Engineer: The target is a DUF4426 domain-containing protein, and the site mixes exposed strands, bearing aromatic and aliphatic side chains, with polar and charged groups. How does a helical minibinder cover the greasy parts while satisfying the polar ones?

The target sequence is: MVAGFLTTAARAEQMVRYGDYQIHYIAFPSTFLQPEVAKALNIRRSKGIGVINVSVRKERPDGTTEPVSALVKGTATNQVEQQRVLDFQRVEERGGAYSLAQFLFTEGDPLRMDLEVWAEPGGRPFTVTFSTSLYPE

The starting binder is: MEISLEEFIFMMKQFAIIQDIKGSKEFLKKLDEELKDPMFMDFIEEMYKGYNNGDFSYVESFFSDIKNPDLKALLKTFFAYLKNLRKSQ

Computed backbone of the complex, before any changes:
């Protein structure tokens, strides 16, 4: 079978490494947030609104990791090349640091996410590209 | 499509952080405690297998064993997220 499978293992890996840094990402429909959580994060719960979460961690020599408060920028591009900027908010909570953005989606339609992640002030950004398709229920 | 069990558990924890309003639910602490329980670990492994092979039939029965209502709601929502991910394949 010639490459009939999407490279889903790589795109579904939910993580990419750059040196000692791990960049973890997940995307899901906003309806999967509990209502009180969505309200606290100022996210509209809607069948057409998705949430992307980016969490950066730095590996230590002993194999443990620590959270990194990173700057994240990016875009979501649909199959007709319509591109929208992702407006990430940085959140620092007990036990972690992450960046969240809302985006519009149509059920089942793939969106290409192109992210730039600054783990260090003044450094070169890491790039993360993946495709996601969401189903609101 | 195939991720390691360690990456799967981290994905579950990442999902939990978002749902833990200002740490008030202490989901990460609760999950770390539960992951020490072999029965709970069996549950996580069944979700992991289902994520990989599409057979979630044994997962449903484990929810009745989860007594904490906030954790149960979290894990049911995570389960819905996993099924959503498989639809995208």
């Amino acid at each position: 079978m010639v490459a009939g499978f999407l490279t889903t293992a790589a795109r579904a890996e939910q993580m990419v490494r750059y040196g000692d840094y791990q960049i973890h990402y997940i995307a899901f429909p906003s309806t999967f947030l509990q209502p009180e959580v969505a309200k606290a994060l100022n996210i509209r719960r809607s069948k057409g609104i998705g949430v992307i979460n980016v969490s950066v961690r730095k590996e230590r020599p002993d194999g443990t990791t620590e959270p990194v408060s990173a700057l994240v920028k990016g875009t979501a591009t649909n199959q007709v090349e319509q591109q929208r900027v992702l407006d990430f908010q940085r959140v620092e909570e007990r036990g972690g640091a992450y960046s969240l953005a809302q985006f519009l989606f149509t059920e089942g339609d793939p969106l290409r996410m192109d992210l730039e992640v600054w783990a260090e002030p003044g450094g070169r950004p890491f790039t993360v590209t993946f495709s996601t398709s969401l189903y609101p229920e | 499509m195939e991720i390691s069990l360690e990456e799967f558990i981290f994905m579950m924890k990442q999902f939990a952080i978002i749902q833990d309003i200002k740490g008030s639910k202490e989901f990460l602490k609760k999950l770390d405690e539960e992951l020490k329980d072999p029965m709970f670990m069996d549950f996580i492994e069944e979700m992991y297998k289902g994520y990989n092979n599409g057979d979630f039939s044994y997962v449903e029965s484990f929810f009745s064993d989860i007594k904490n209502p906030d954790l149960k709601a979290l894990l049911k929502t995570f389960f819905a997220y996993l099924k959503n991910l498989r639809k995208s394949q």

Analyst: That depends on each side chain's neighbours. All structures and binding outcomes here are computed, not measured.

Engineer: Binder I21, in a loop, rests on target E36 and V37. Would ordering I21V give me a better binder?

Analyst: No, an equivalent one is predicted. Valine touches target L41 instead, apparently trading one modest contact for another, so the starting design remains the incumbent.

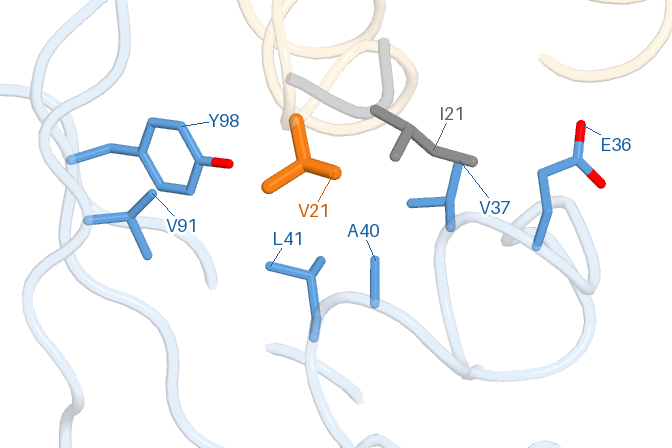
I21V near target E36, V37 and L41, with the old side chain gray, the new one orange and target residues blue, as in all close-ups. These views use one predicted model apiece and draw its polar contacts as dashes; the description keeps to bonds found in a majority of the models.

Engineer: Binder A73 grazes target Q34. Does A73T make the binder better or worse?

Analyst: Neither, by prediction. Threonine also just brushes Q34, probably too peripheral to matter.

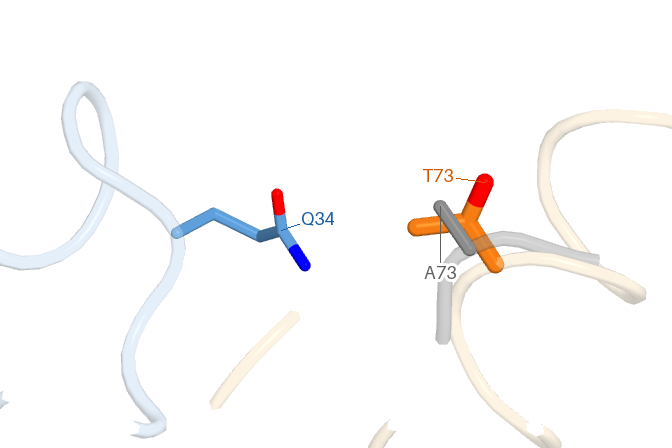
A73T beside target Q34.

Engineer: Binder L85 lightly touches target Q14. With L85F, how would it fare against the incumbent?

Analyst: Likely on par. The ring reaches target R11 and A12, but that extra contact brings no evident benefit.

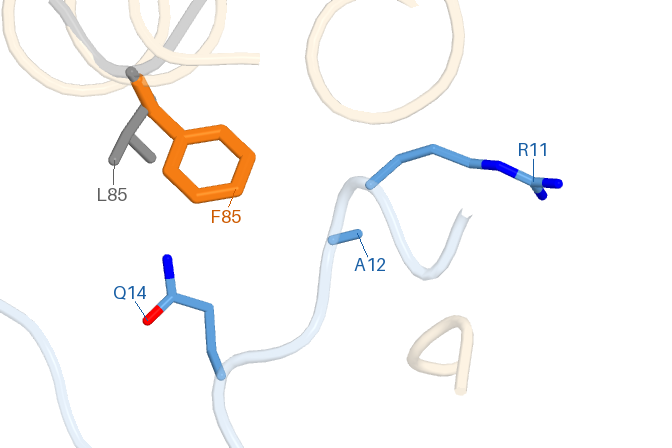
L85F with target R11, A12 and Q14.

Engineer: Binder I3 contacts target E13, and binder E7 skims target M15. Binder Q14 lies against target H24, I26 and S55, hydrogen-bonding to the H24 backbone. Would I3V+E7Q+Q14Y be an improvement?

Analyst: No, it is predicted to be worse, with no reliable placement on the target. Tyrosine may be too bulky for the glutamine's polar niche, but the three changes cannot be separated.

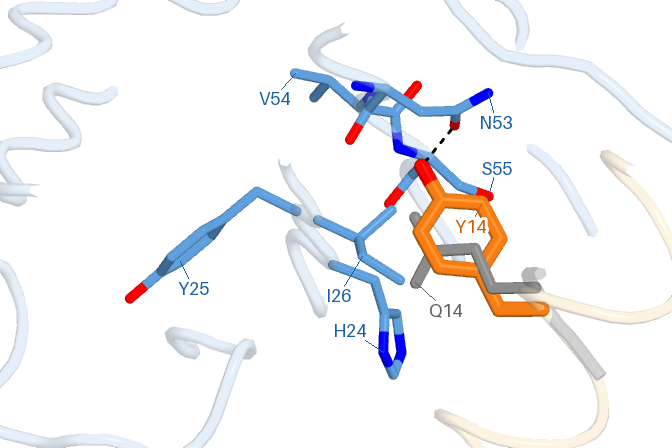
Q14Y near target H24, I26 and S55.

Engineer: Binder Y51 makes glancing contact with target Q14. Does Y51F help or hurt?

Analyst: Predicted binding stays comparable. Phenylalanine keeps no consistent contact, suggesting the hydroxyl contributes little.

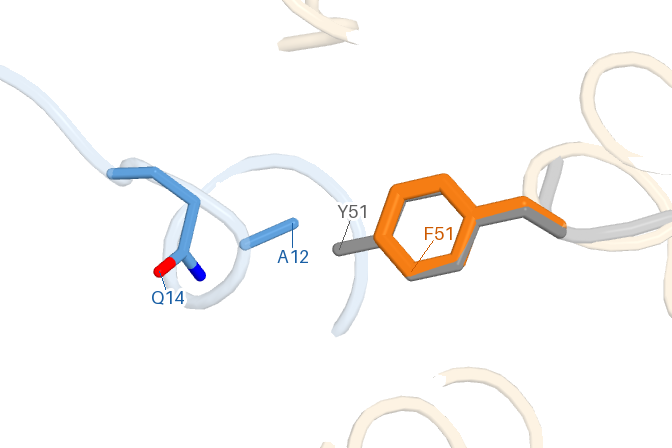
Y51F with target A12 and Q14.

Engineer: Binder M11, on the first helix, nestles against target Q14 and I26. How would M11R compare?

Analyst: Likely worse. No convincing bound arrangement emerges, plausibly because arginine brings a charge where flexible, nonpolar methionine covers I26.

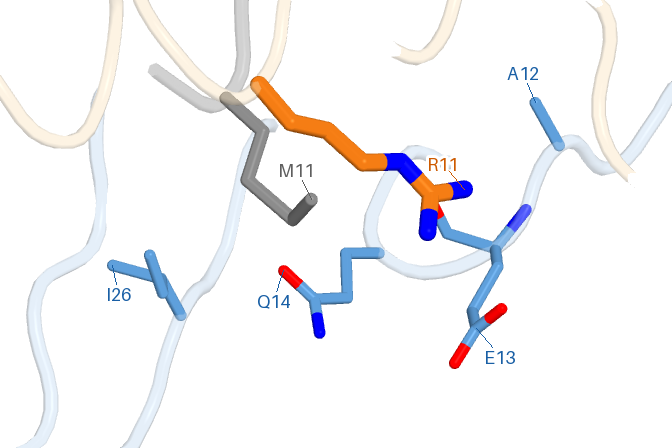
M11R near target Q14 and I26.

Engineer: Binder M1 has no regular target partner. Would M1L give me a better binder?

Analyst: No, the prediction is for an equivalent one. Leucine only grazes target E13, as might be expected at a loose chain end.

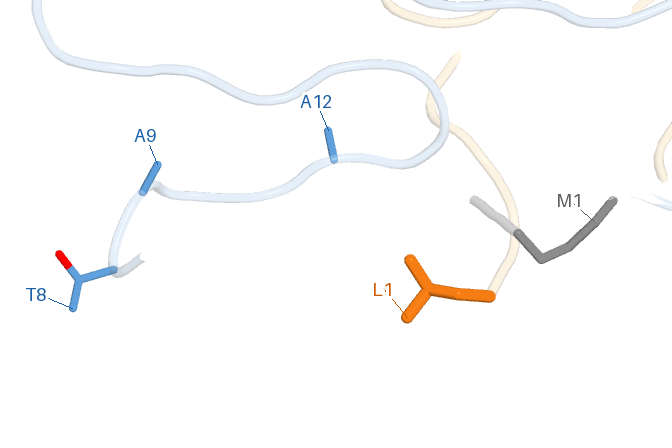
M1L with target T8, A9 and A12.

Engineer: Binder E2 also lacks a stable contact. Is E2Y better or worse?

Analyst: Neither, as modelled. Tyrosine settles on target A9, probably too small a patch to count. The starting design is still the incumbent.

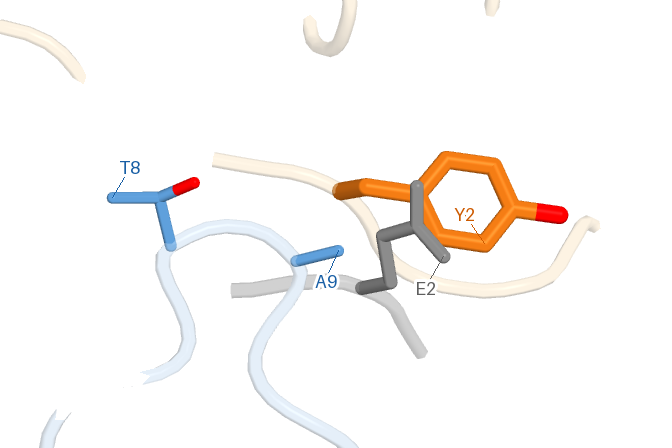
E2Y beside target T8 and A9.

Engineer: Binder N84, on the fifth helix, touches target F32 and Y135 and hydrogen-bonds to the Y135 backbone. How would N84D fare?

Analyst: Likely worse. Aspartate keeps both packing contacts but loses the hydrogen bond. Asparagine's amide can donate to a backbone carbonyl, whereas a carboxylate cannot, which may explain the difference between such similar shapes.

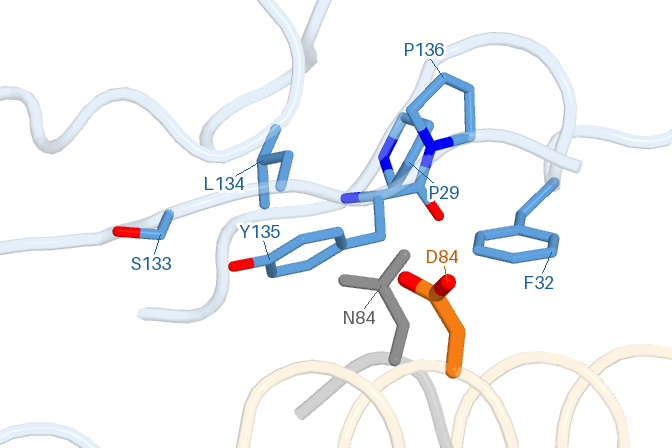
N84D near target F32 and Y135.

Engineer: Binder F15 leans on target F28. Would ordering F15L get me a better binder?

Analyst: Yes, a better one is predicted, and it becomes the incumbent. Leucine contacts both I26 and F28 on the target, and binder Q14 gains a hydrogen bond to target S55, although binder Q19 loses its hold on target F32, L33 and Q34. The smaller, branched side chain may let the helix sit more snugly on the strands.

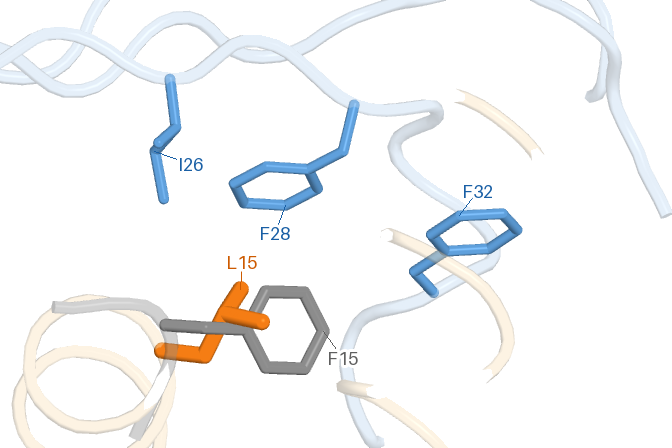
F15L with target I26, F28 and F32.

Engineer: In this incumbent, binder A80 sits against target F32. What does A80G do?

Analyst: It weakens predicted binding. Glycine hardly reaches F32 and tends to destabilize helices, so both packing and helix support may suffer.

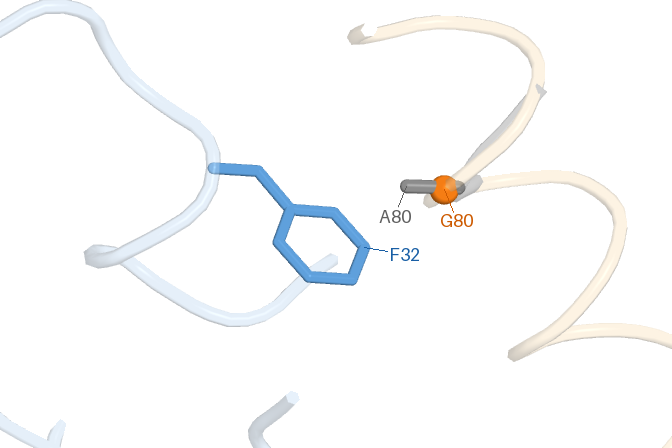
A80G beside target F32.

Engineer: Binder Y81 now rests on target I26. Were the binder to carry Y81K, how would it do?

Analyst: Likely far worse. The model cannot place it with confidence. Presumably lysine's slender, charged side chain is a poor substitute for a ring covering hydrophobic surface.

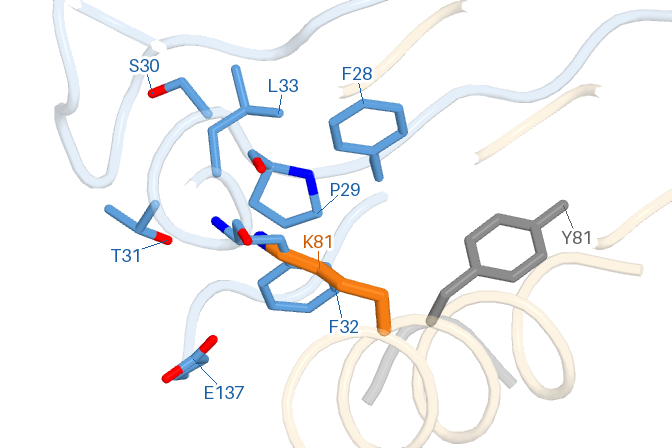
Y81K laid onto the earlier design's pose, near target F28, F32 and L33.

Engineer: Binder I18 fits among target F28, N53, Y98 and L100. Would I18S give me a better binder?

Analyst: No, a far worse one is predicted, again without a dependable pose. Small, polar serine would probably leave this largely hydrophobic hollow unfilled.

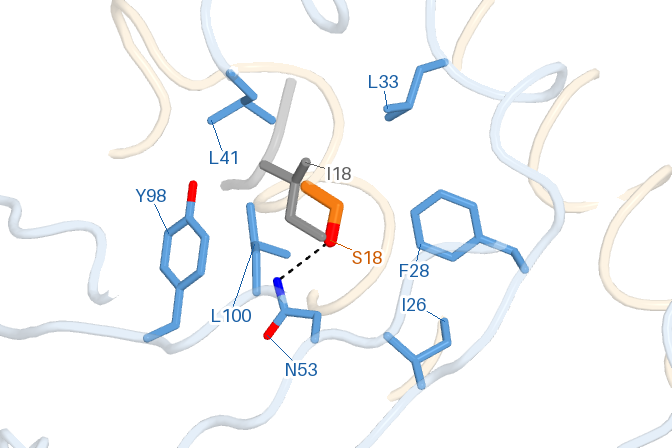
I18S among target F28, N53, Y98 and L100.

Engineer: Binder I21 currently touches target V37 and A40. Does I21Y make things better or worse?

Analyst: Better, by prediction, so it joins F15L in the incumbent. Tyrosine spans target A40, L41, V91 and E93. Binder Q19 regains its contacts, while binder T77 and N84 slip off target F32. Since valine made no difference here, the gain plausibly comes from the ring's longer reach between the target's helix and strand.

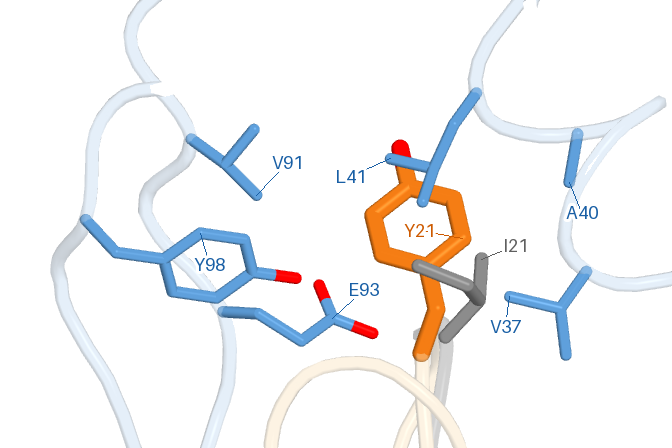
I21Y with target A40, L41, V91 and E93.

Engineer: Binder K25, on the second helix, has no lasting contact in this incumbent. How would K25E compare?

Analyst: Likely far worse. Glutamate contacts target R94 and hydrogen-bonds to the target's G95 backbone, yet binder F10 and Q14 both lose their packing against target S55. The new attraction may pull the binder off its better seating, though the contacts do not establish that.

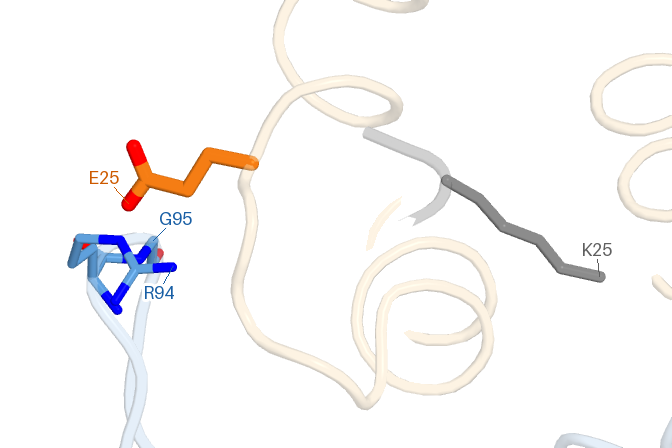
K25E near target R94 and G95, with the old binder laid onto the new pose.

Engineer: Binder F10 covers target H24, S55 and R57, and binder A80 touches target F32. Binder Y81 lies on target I26 and forms a hydrogen bond with target Q14. Would F10N+A80K+Y81L be worth ordering?

Analyst: No, it is expected to bind worse. Asparagine scarcely meets H24, lysine stays on F32, and leucine contacts target I26 and F28 without the hydrogen bond. Binder L15 loses both those partners. Removing two aromatic rings may be the cost, but no single change can be blamed.

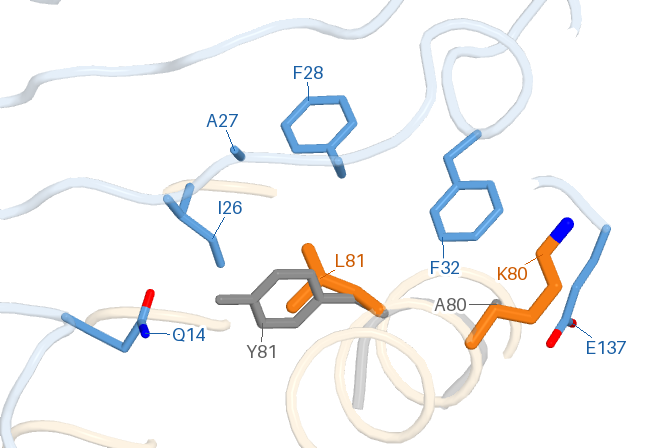
Y81L+A80K near target Q14, I26, F28 and F32.

Engineer: Binder Q89, at the chain's end, brushes target A12. Is Q89E better or worse?

Analyst: Worse, in the prediction. Glutamate holds no persistent contact, and losing so faint a touch does not explain the result.

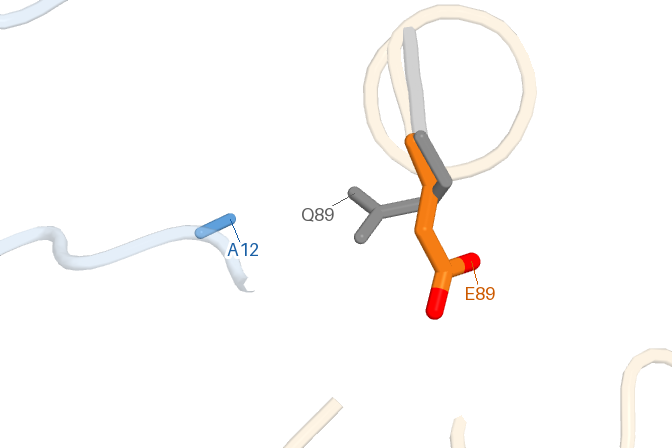
Q89E beside target A12.

Engineer: Binder D20 and F62 have no steady partners on the target, while binder A80 rests on target F32. How would D20N+F62K+A80K fare?

Analyst: Likely better, and it becomes the incumbent. Binder N20 and K62 still make no regular contact, while binder K80 keeps target F32 and adds a salt bridge to target E137. Binder S24 gains a hydrogen bond to target E93, although binder Q19 lets go again and binder K25 approaches the like charge of target R94. Lysine's hydrocarbon stem and charged tip seem suited to F32 and E137, but A80K also appeared in a worse combination and is never tested alone, so the credit belongs to the set.

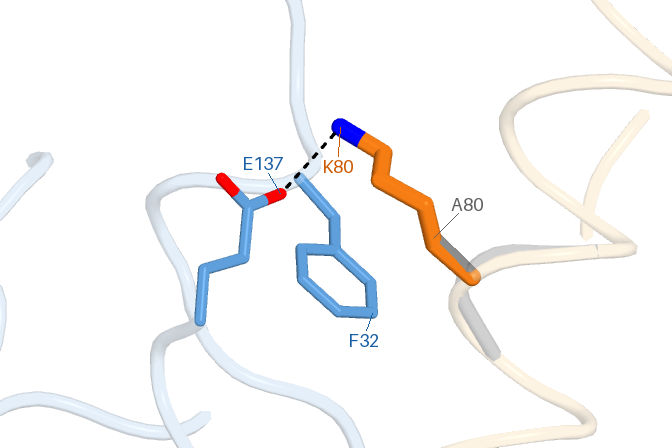
A80K with target F32 and E137.

Engineer: Which design comes out best overall?

Analyst: This one, carrying F15L+D20N+I21Y+F62K+A80K. It is predicted to bind far better than the start, with a confidently modelled interface.

Its sequence is: MEISLEEFIFMMKQLAIIQNYKGSKEFLKKLDEELKDPMFMDFIEEMYKGYNNGDFSYVESKFSDIKNPDLKALLKTFFKYLKNLRKSQ

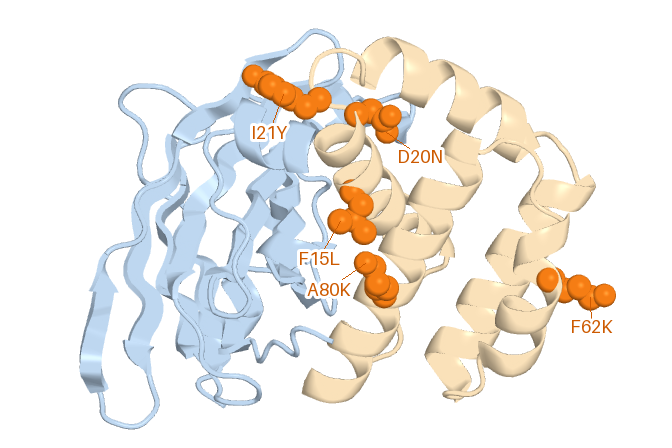
The final complex, with the target pale blue, the binder pale orange and side chains that differ from the start as orange spheres.

Engineer: So what does this target want from a binder?

Analyst: The predictions favor a nonpolar face over target I26, F28 and Y98, supplied by binder M11, L15, I18 and Y81, with leucine preferred to phenylalanine at 15. They favor a large ring at binder position 21, reaching target L41 and V91, and an amide at 84 for the target's Y135 backbone. Binder position 80 appears to need a side chain against target F32, with lysine also able to reach target E137. Binder F10 and Q14 seem worth keeping, though each is changed only in combination.

They disfavor positive charges at binder positions 11 and 81, serine at 18, glycine at 80, and acidic residues at 25, 84 and 89. The substitutions tried at binder positions 1, 2, 51, 73 and 85 leave predicted binding about where it was.